# An antibody interface with a Streptomyces regulator

An arginine, the first of an adjacent pair near the end of a helix, anchors this tour of a site on a BlaI/MecI/CopY family transcriptional regulator from Streptomyces. The binder is an antibody Fv. All structures and binding effects here are computed rather than measured.

Target sequence: MGAGTPATAVRRGRRRASGALECEVLAALRRAGTPLTPREVQRELPGALTYCTVVIILRRLHGKHMLTRTPRGRGYAYAAV

Starting design: VH: QVQLQESGPGLVKPSETLSLTCTVSGFSLSTGQSHWVRQAPGKGLEWLGVINALGFWNYNTPFTSRLTISVDTSKNQFSLKLSSVTAADTAVYYCARGGLTTDYHWGQGTLVTVSS VL: EIVLTQSPDFQSVTPKEKVTITCRASQSVISYLHWYQQKPDQSPKLLIKHATTLLSGIPSRFSGSGSGTDFTLTINSLEAEDAATYYCQQDLMLPLTFGQGTKLEIK

This is the structural model for those sequences.
């Protein structure tokens, strides 16, 4: 298993609004102004998103280099770049 | 209770820099978002920009070359500097904040007149 | 940039009548649409957050509805103190944007 540099998200970055849920999660992180765990993000969203859905969205946004994360417990807290 | 109060000179000469400070009480600026909004006399509300304590900032496109917003969490203040002002920058300037669990709160506003 | 278009720009209304103000977004804001009241020489006051949630201390004659791109603020029985300018605002995407405003006057 090799560590690789993630591919640049230039094309994906220009298509940042690829889905309403991604925009919603980004907005919540920006409004928070502090790193949030997936559970904390879930609590901030008015919809009934499952924890698993929130985790998937956060991992996707992080993979696009739109978030940073720091260890928190057994997982991560995320912040918008 | 969250309170915001704008302060700074009410009169600024053309070509100079408009500078305002928002002092916040009842909430720490170490979380949440801090905004500046203005309203020219008789006109609507215009969002200028946002800052937070994590280093995120964003300015409305017309102001990107002239606007600087900064935050000082130790004083619980954030500020606005708008360079090269003209009469078109005459407006009431509001500071506002909203965060993860808090509703938007606004200051009382301060009129800044740009005149010779 | 998400453009918010309010209708009408101005309305003169008899007390006790129902008032409806609309806000249309140029693209979906989901429910991240908020309504403000602004009286002369005052800062904007938040009335409704997230399209439908009435803030504490706001009279129950105010209500909000809609999602996506079409939103409505309703005042069910207008009172003299409701004379003001009303703005919608979205915070789903930056830049934050406001509608152009709807001025209500009492006949």
């Amino acid at each position: 298993m090799g560590a690789g540099t993630p591919a640049t998200a230039v094309r994906r970055g220009r298509r940042r609004a690829s889905g309403a849920l991604e925009c919603e999660v980004l907005a919540a992180l920006r409004r928070a102004g502090t790193p949030l765990t997936p559970r904390e993000v879930q609590r901030e969203l008015p919809g009934a998103l499952t924890y698993c859905t929130v985790v998937i969205i956060l991992r996707r946004l992080h993979g696009k280099h739109m978030l940073t994360r720091t260890p928190r417990g057994r997982g991560y807290a995320y912040a918008a770049v | 209770q969250v309170q915001l109060q704008e302060s700074g000179p009410g009169l600024v000469k053309p070509s100079e820099t408009l500078s305002l400070t928002c002092t916040v009480s009842g909430f720490s600026l170490s979380t949440g978002q801090s905004h500046w909004v203005r309203q020219a006399p008789g006109k609507g509300l215009e969002w200028l920009g946002v800052i937070n304590a994590l280093g995120f900032w964003n300015y409305n496109t017309p102001f990107t070359s002239r606007l600087t917003i900064s935050v000082d969490t130790s004083k619980n203040q954030f500020s606005l500097k708008l360079s090269s002002v003209t009469a078109a920058d005459t407006a009431v300037y509001y500071c506002a904040r909203g965060g993860l669990t808090t509703d938007y709160h606004w200051g009382q506003g301060t009129l800044v007149t740009v005149s010779s | 940039e998400i453009v918010l278009t309010q209708s009408p720009d101005f309305q003169s209304v008899t007390p006790k009548e129902k008032v409806t103000i609309t806000c249309r977004a140029s693209q979906s804001v989901i429910s991240y649409l908020h309504w403000y009241q602004q009286k002369p020489d005052q800062s904007p006051k938040l009335l409704i957050k997230h399209a439908t949630t009435l803030l504490s201390g706001i009279p129950s004659r105010f209500s909000g509805s809609g999602s996506g791109t079409d939103f409505t603020l309703t005042i069910n029985s207008l009172e003299a103190e409701d004379a003001a300018t009303y703005y919608c605002q979205q915070d789903l995407m930056l830049p934050l944007t406001f509608g152009q405003g709807t001025k209500l006057e009492i006949k």

Binder residues carry HC (heavy chain) or LC (light chain), and unprefixed residues belong to the target. Numbering is sequential along each chain. The arginine pair is R30 and R31, and the helix leads into a loop running from G33 to L36. Each trial is compared with the baseline, the best design so far.

## The helix and the loop beyond it

Trial 1. HC G32 forms a backbone hydrogen bond with A32, and LC L92 rests against C23 and E24. Do the mutations HC G32Q and LC L92R leave binding unchanged?

Result: No, predicted binding falls sharply. The variant cannot be placed reliably on the target, so its contacts are unknown and the pair cannot show which mutation matters.

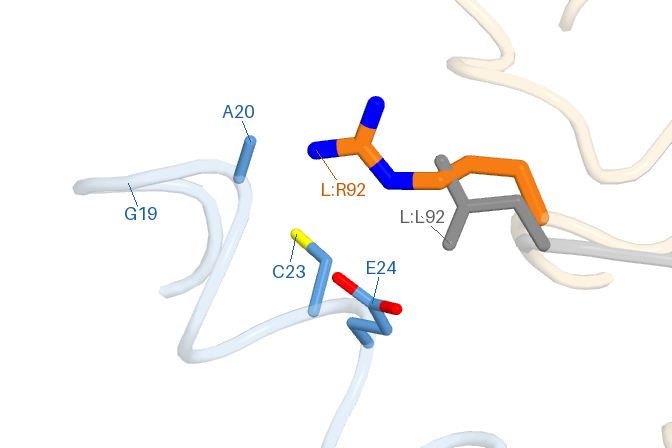
LC L92R is overlaid on the baseline pose near C23 and E24, with the old side chain gray, the new one orange and target residues blue. Here and below, any dashes link polar atoms that lie close in one sampled model; the text follows the consensus of the predictions, so the two can differ.

Trial 2. LC Y32 hydrogen-bonds to E24 and lies against it and P46, while HC G32 bonds to the A32 backbone. True or false: HC G32L with LC Y32N would favor binding.

Result: False; the pair is predicted to disfavor binding. No dependable arrangement emerges, but asparagine may be too short to replace the tyrosine, and leucine may crowd the backbone contact.

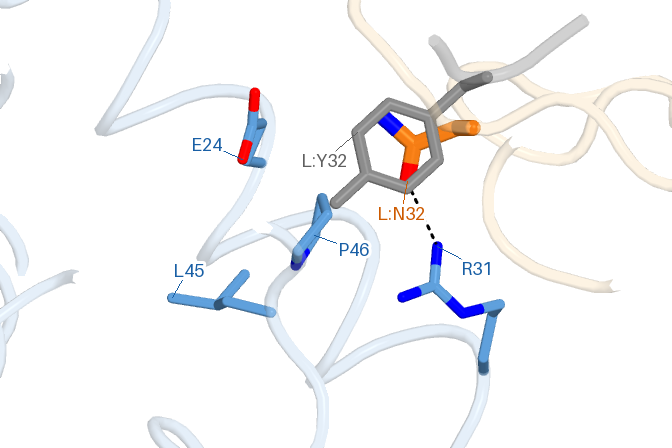
LC Y32N is shown with target E24, R31, L45 and P46.

Trial 3. HC L100 nestles against A32, L36 and E44, and LC Y32 meets E24 and P46. Do HC L100R and LC Y32D make the association less stable?

Result: Yes, the modelled association becomes far less stable. The new contacts are uncertain. Aspartate could repel E24, and arginine may suit the nonpolar A32 and L36 poorly despite the nearby E44.

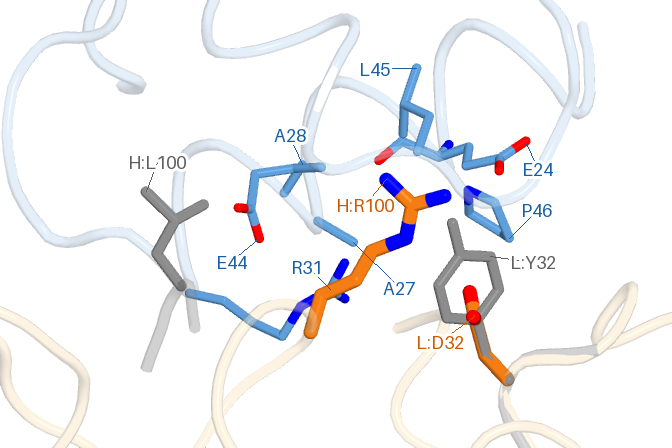
HC L100R and LC Y32D are overlaid on the baseline pose near target E24, R31, E44 and P46.

Trial 4. HC L54 covers G33, T34 and P35, while LC I30 touches A20 and E24. How would HC L54H with LC I30L change the interaction?

Result: The pair is expected to weaken it greatly, and gives no trustworthy pose. A polar ring against the loop or altered branching against the helix could be responsible.

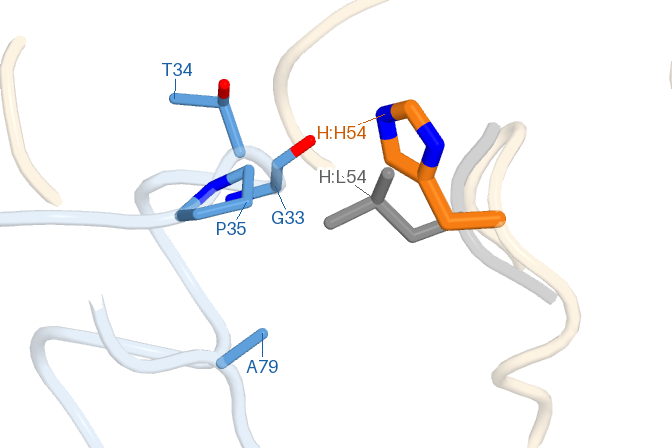
HC L54H is overlaid on the baseline pose beside target G33, T34 and P35.

Trial 5. LC L92 contacts C23 and E24. Does LC L92H alone leave binding unchanged?

Result: No, computed binding drops steeply. Although the new geometry is unresolved, this single mutation suggests that the patch prefers a nonpolar side chain, which also fits the arginine in trial 1.

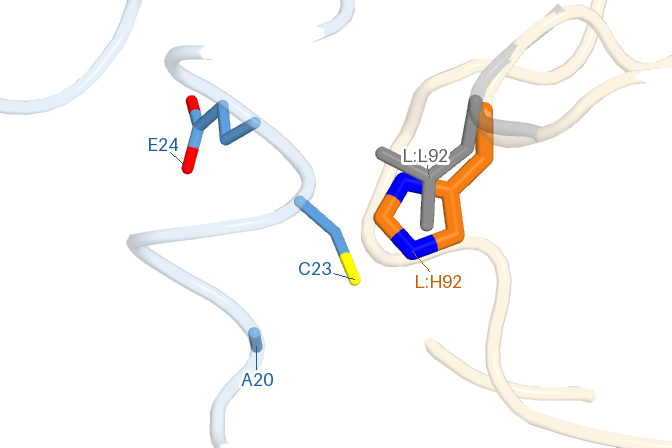
LC L92H is overlaid on the baseline pose beside target A20, C23 and E24.

## Around the arginine pair

Trial 6. Neither HC N58 nor HC T102 keeps a consistent contact with the target. True or false: HC N58K with HC T102S would favor binding.

Result: True; predicted binding improves, and both mutations enter the baseline. HC S102 only grazes R31 and HC K58 finds no lasting partner, so the contacts do not explain the gain.

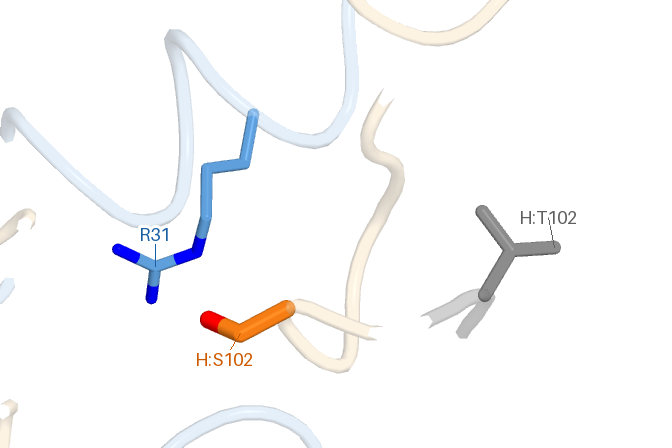
HC T102S is shown near target R31, with the earlier binder overlaid on the new pose.

Trial 7. HC F56 leans on R30, and HC G32 bonds to the A32 backbone. Do HC G32A and HC F56L make the association less stable?

Result: Yes, predicted stability is much lower, and the binder has no clear placement. Even a methyl group may crowd the glycine's position, or leucine may cover R30 less well than a ring.

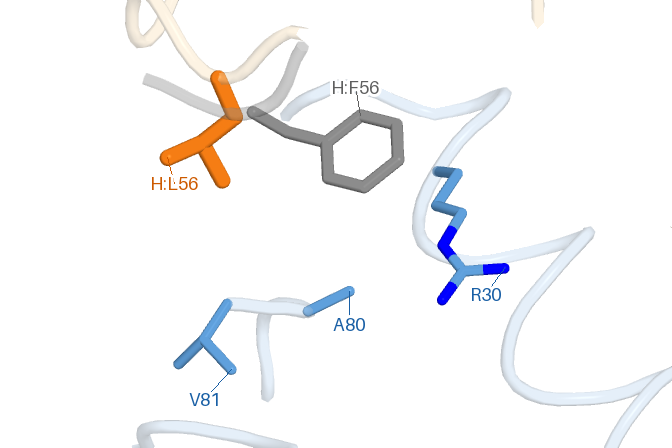
HC F56L is overlaid on the baseline pose near target R30, A80 and V81.

Trial 8. HC G98 just brushes R31, next to where HC G32 bonds with A32. How would HC G32L with HC G98Q change the interaction?

Result: The pair is predicted to weaken it. HC Q98 lies against R31 and HC L100 gains a backbone hydrogen bond to that arginine, but LC Y32 loses its packing there and HC L32 holds no regular contact. The additions apparently fail to repay the losses, including the bond to A32.

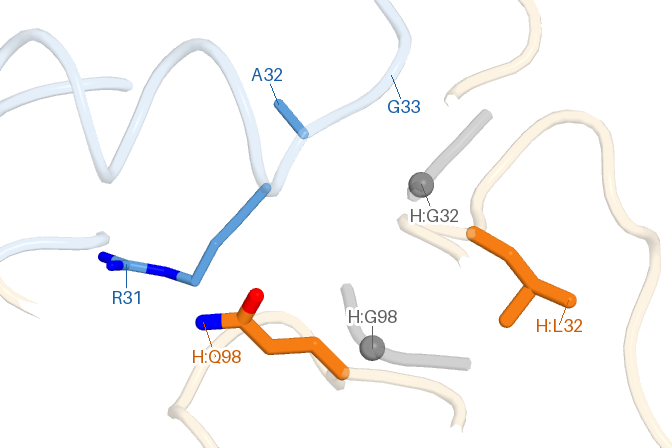
HC G32L and HC G98Q are shown with target R31, A32 and G33.

Trial 9. HC F56 touches R30, and HC L100 touches A32 and E44. Do HC F56W and HC L100P leave binding unchanged?

Result: No, modelled binding goes down. HC W56 keeps R30 and adds packing with V81 and a hydrogen bond to its backbone, while HC P100 retains both partners. These contacts do not account for the decline, though proline might strain the binder's loop.

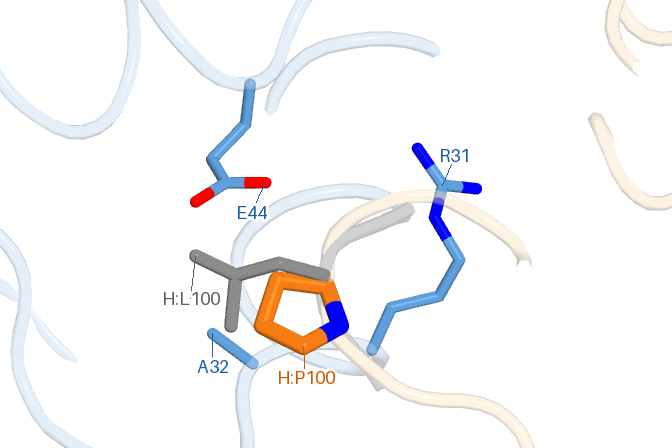
HC L100P is shown with target R31, A32 and E44.

## The third heavy-chain loop

Trial 10. HC T101 lightly touches E44, as HC Y104 does R31. True or false: HC T101R with HC Y104D would favor binding.

Result: True; computed binding improves, and both mutations are carried forward. HC R101 forms a salt bridge with E44, while HC D104 has no persistent partner. The pose shifts, bringing HC F56 onto V81, HC L100 onto L36 and LC L94 onto R30. Meanwhile LC I30 leaves A20, and LC Y32 leaves R31 and P46. Either charge pairing or the new seating could underlie the gain.

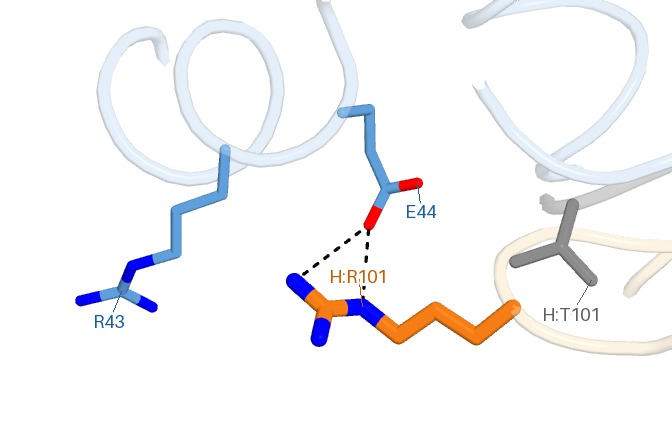
HC T101R is shown near target R43 and E44, with the earlier binder overlaid on the new pose.

Trial 11. HC G99 makes only glancing contact with R31. Does HC G99L make the association less stable?

Result: Yes, it is predicted to be far less stable, with no reliable pose. The loop probably needs glycine's small size or unusual backbone freedom, so a residue can matter while touching little.

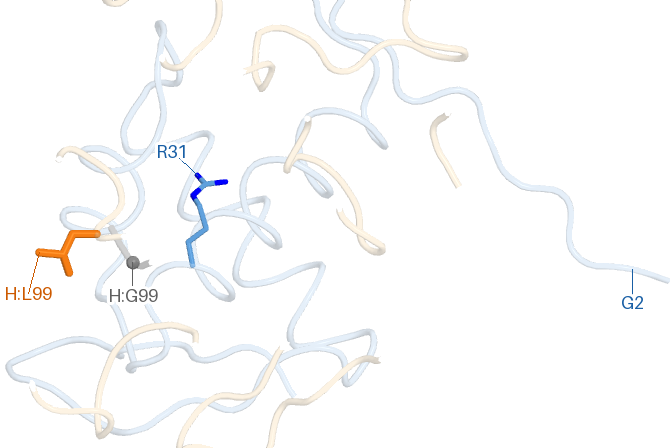
HC G99L is shown with target G2 and R31.

## The target's C-terminal end and the E44 patch

Trial 12. HC F56 now sits against R30 and V81. How would HC F56M change the interaction?

Result: It is predicted to strengthen it greatly, and joins the baseline. HC M56 lies along A79, A80 and V81. Backbone hydrogen bonds form between HC L100 and R31 and between LC D91 and R30, and LC M93 reaches C23, although HC L54 loses G33. Flexible, unbranched methionine may follow this nonpolar stretch better than a ring or a branched side chain, letting the rest of the binder settle.

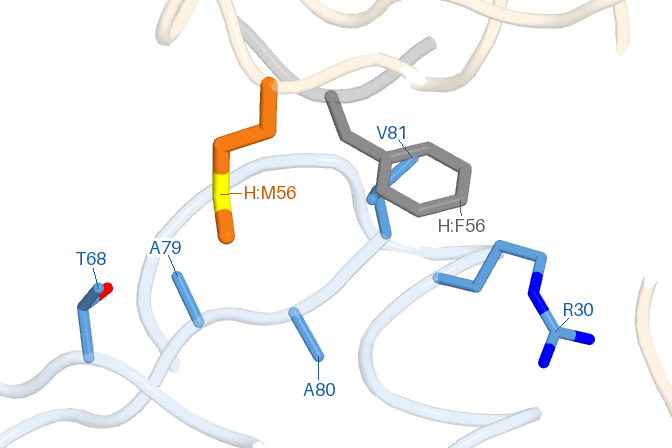
HC F56M is shown with target R30, A79, A80 and V81.

Trial 13. HC L54 touches T34 and P35. HC L100 bonds to the R31 backbone and contacts R31, A32, L36 and E44. Do HC L54F and HC L100Y leave binding unchanged?

Result: Yes, predicted binding is about the same, and the baseline stays. HC F54 adds G33 as HC N52 loses it. HC Y100 gives up R31 but gains T34 and a hydrogen bond to E44, against which HC R101 now also packs. Gains and losses seem to cancel.

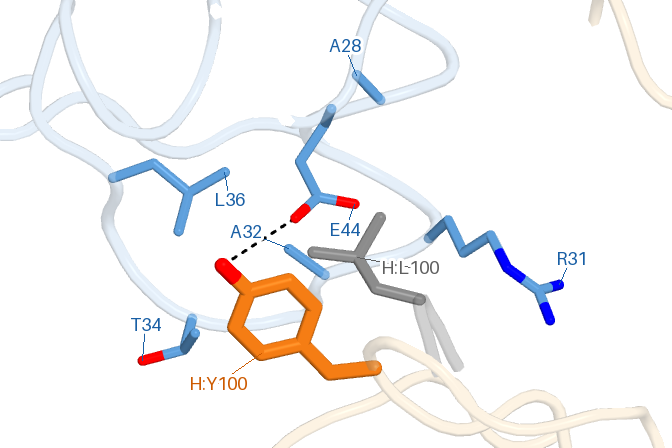
HC L100Y is shown with target R31, A32, T34, L36 and E44.

Trial 14. HC R101 holds a salt bridge with E44. True or false: reverting it with HC R101T would favor binding.

Result: False; computed binding is essentially unaffected, and the baseline keeps arginine. HC T101 loses the bridge and merely skims A3. The bridge thus seems dispensable here, hinting that trial 10 owes more to HC Y104D or the shifted pose, though the baseline has since changed.

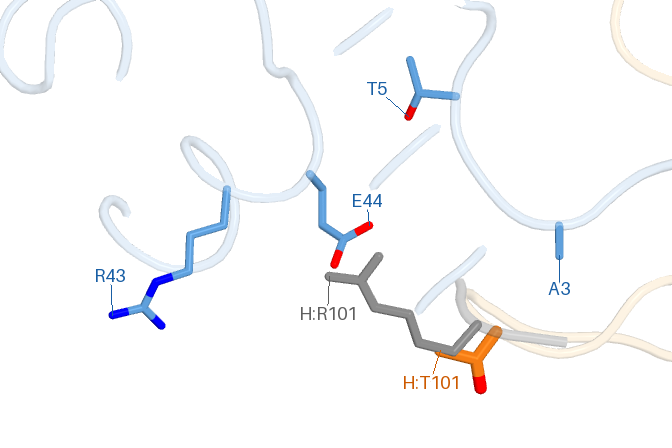
HC R101T is shown with target A3, T5, R43 and E44.

## The target's N-terminal end and the helix tip

Trial 15. Framework residue LC K49 scarcely reaches A3, and LC L94 rests on R30. Do LC K49R and LC L94W make the association less stable?

Result: Yes, modelled stability falls a long way. LC R49 has no consistent contact. LC W94 keeps R30, packs against V81 and bonds to its backbone, and HC Q33 gains packing and a hydrogen bond with R30. However, LC D91 loses its bond to R30 and LC M93 leaves C23, suggesting that the bulky ring may displace this light-chain loop.

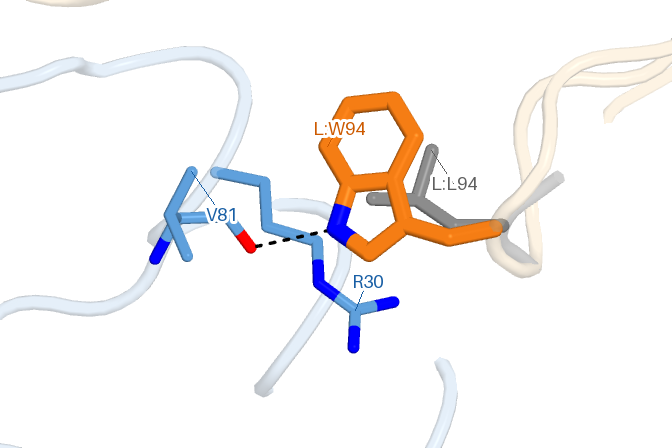
LC L94W is shown with target R30 and V81.

Trial 16. HC S30 grazes G33, and HC G98 grazes R31. How would HC S30D with HC G98A change the interaction?

Result: The prediction shows little change, and neither mutation is kept. HC D30 still only brushes G33, HC A98 meets M1, and HC Q33 settles against R30. Both positions appear to have room for these modest changes.

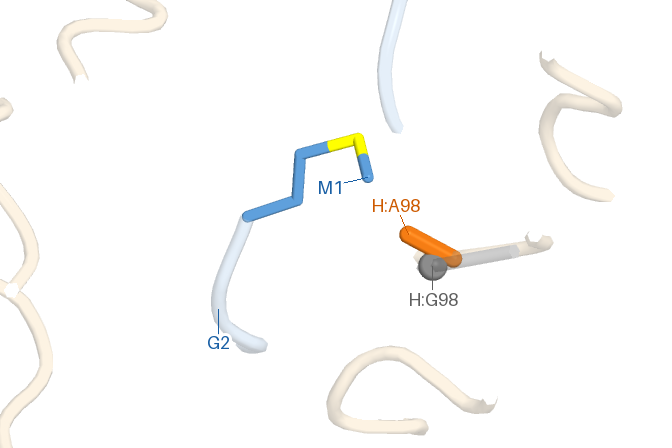
HC G98A is shown with target M1 and G2.

Trial 17. HC L100 contacts R31, A32, L36 and E44 and shares a backbone hydrogen bond with R31. Does HC L100F leave binding unchanged?

Result: Yes, expected binding is about the same, so leucine stays. HC F100 keeps A32, L36 and E44 but loses R31, while HC Q33 picks up R30. As in trial 13, the patch seems to accept an aromatic ring without rewarding it.

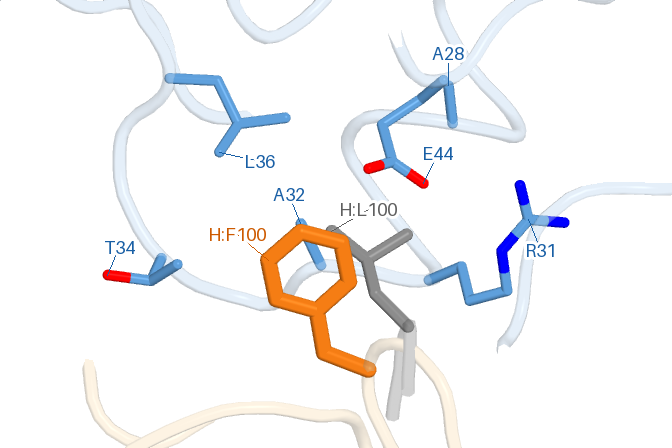
HC L100F is shown with target R31, A32, L36 and E44.

## The whole interface

The best design overall carries HC F56M, HC N58K, HC T101R, HC T102S and HC Y104D. It is predicted to bind far better than the start, with a confidently modelled interface.

Final design: VH: QVQLQESGPGLVKPSETLSLTCTVSGFSLSTGQSHWVRQAPGKGLEWLGVINALGMWKYNTPFTSRLTISVDTSKNQFSLKLSSVTAADTAVYYCARGGLRSDDHWGQGTLVTVSS VL: EIVLTQSPDFQSVTPKEKVTITCRASQSVISYLHWYQQKPDQSPKLLIKHATTLLSGIPSRFSGSGSGTDFTLTINSLEAEDAATYYCQQDLMLPLTFGQGTKLEIK

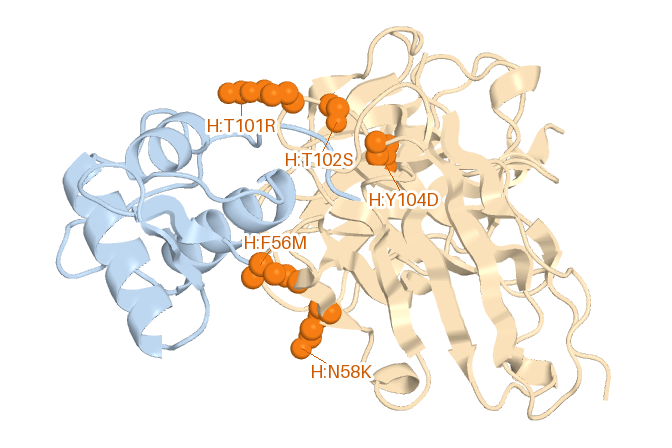
The final complex has the target in pale blue, the binder in pale orange and the side chains that differ from the start as orange spheres.

The predictions favor nonpolar side chains fitted to separate patches: methionine at HC 56 along A79 to V81, leucine at LC 92 against C23 and E24, and leucine or an aromatic residue at HC 100 over A32, L36 and E44. They also favor glycine at HC 99. Paired mutations give less direct support for glycine at HC 32 beside the A32 backbone, tyrosine at LC 32 bonding to E24, leucine or phenylalanine at HC 54 on T34 and P35, and leucine at LC 94 on R30. The salt bridge to E44 appears optional.

The predictions argue against histidine at LC 92 and bulk at HC 99. More tentatively, they disfavor enlarging HC 32, shortening LC 32, placing arginine or proline at HC 100, and using tryptophan at HC 56 or LC 94, even when it adds a hydrogen bond.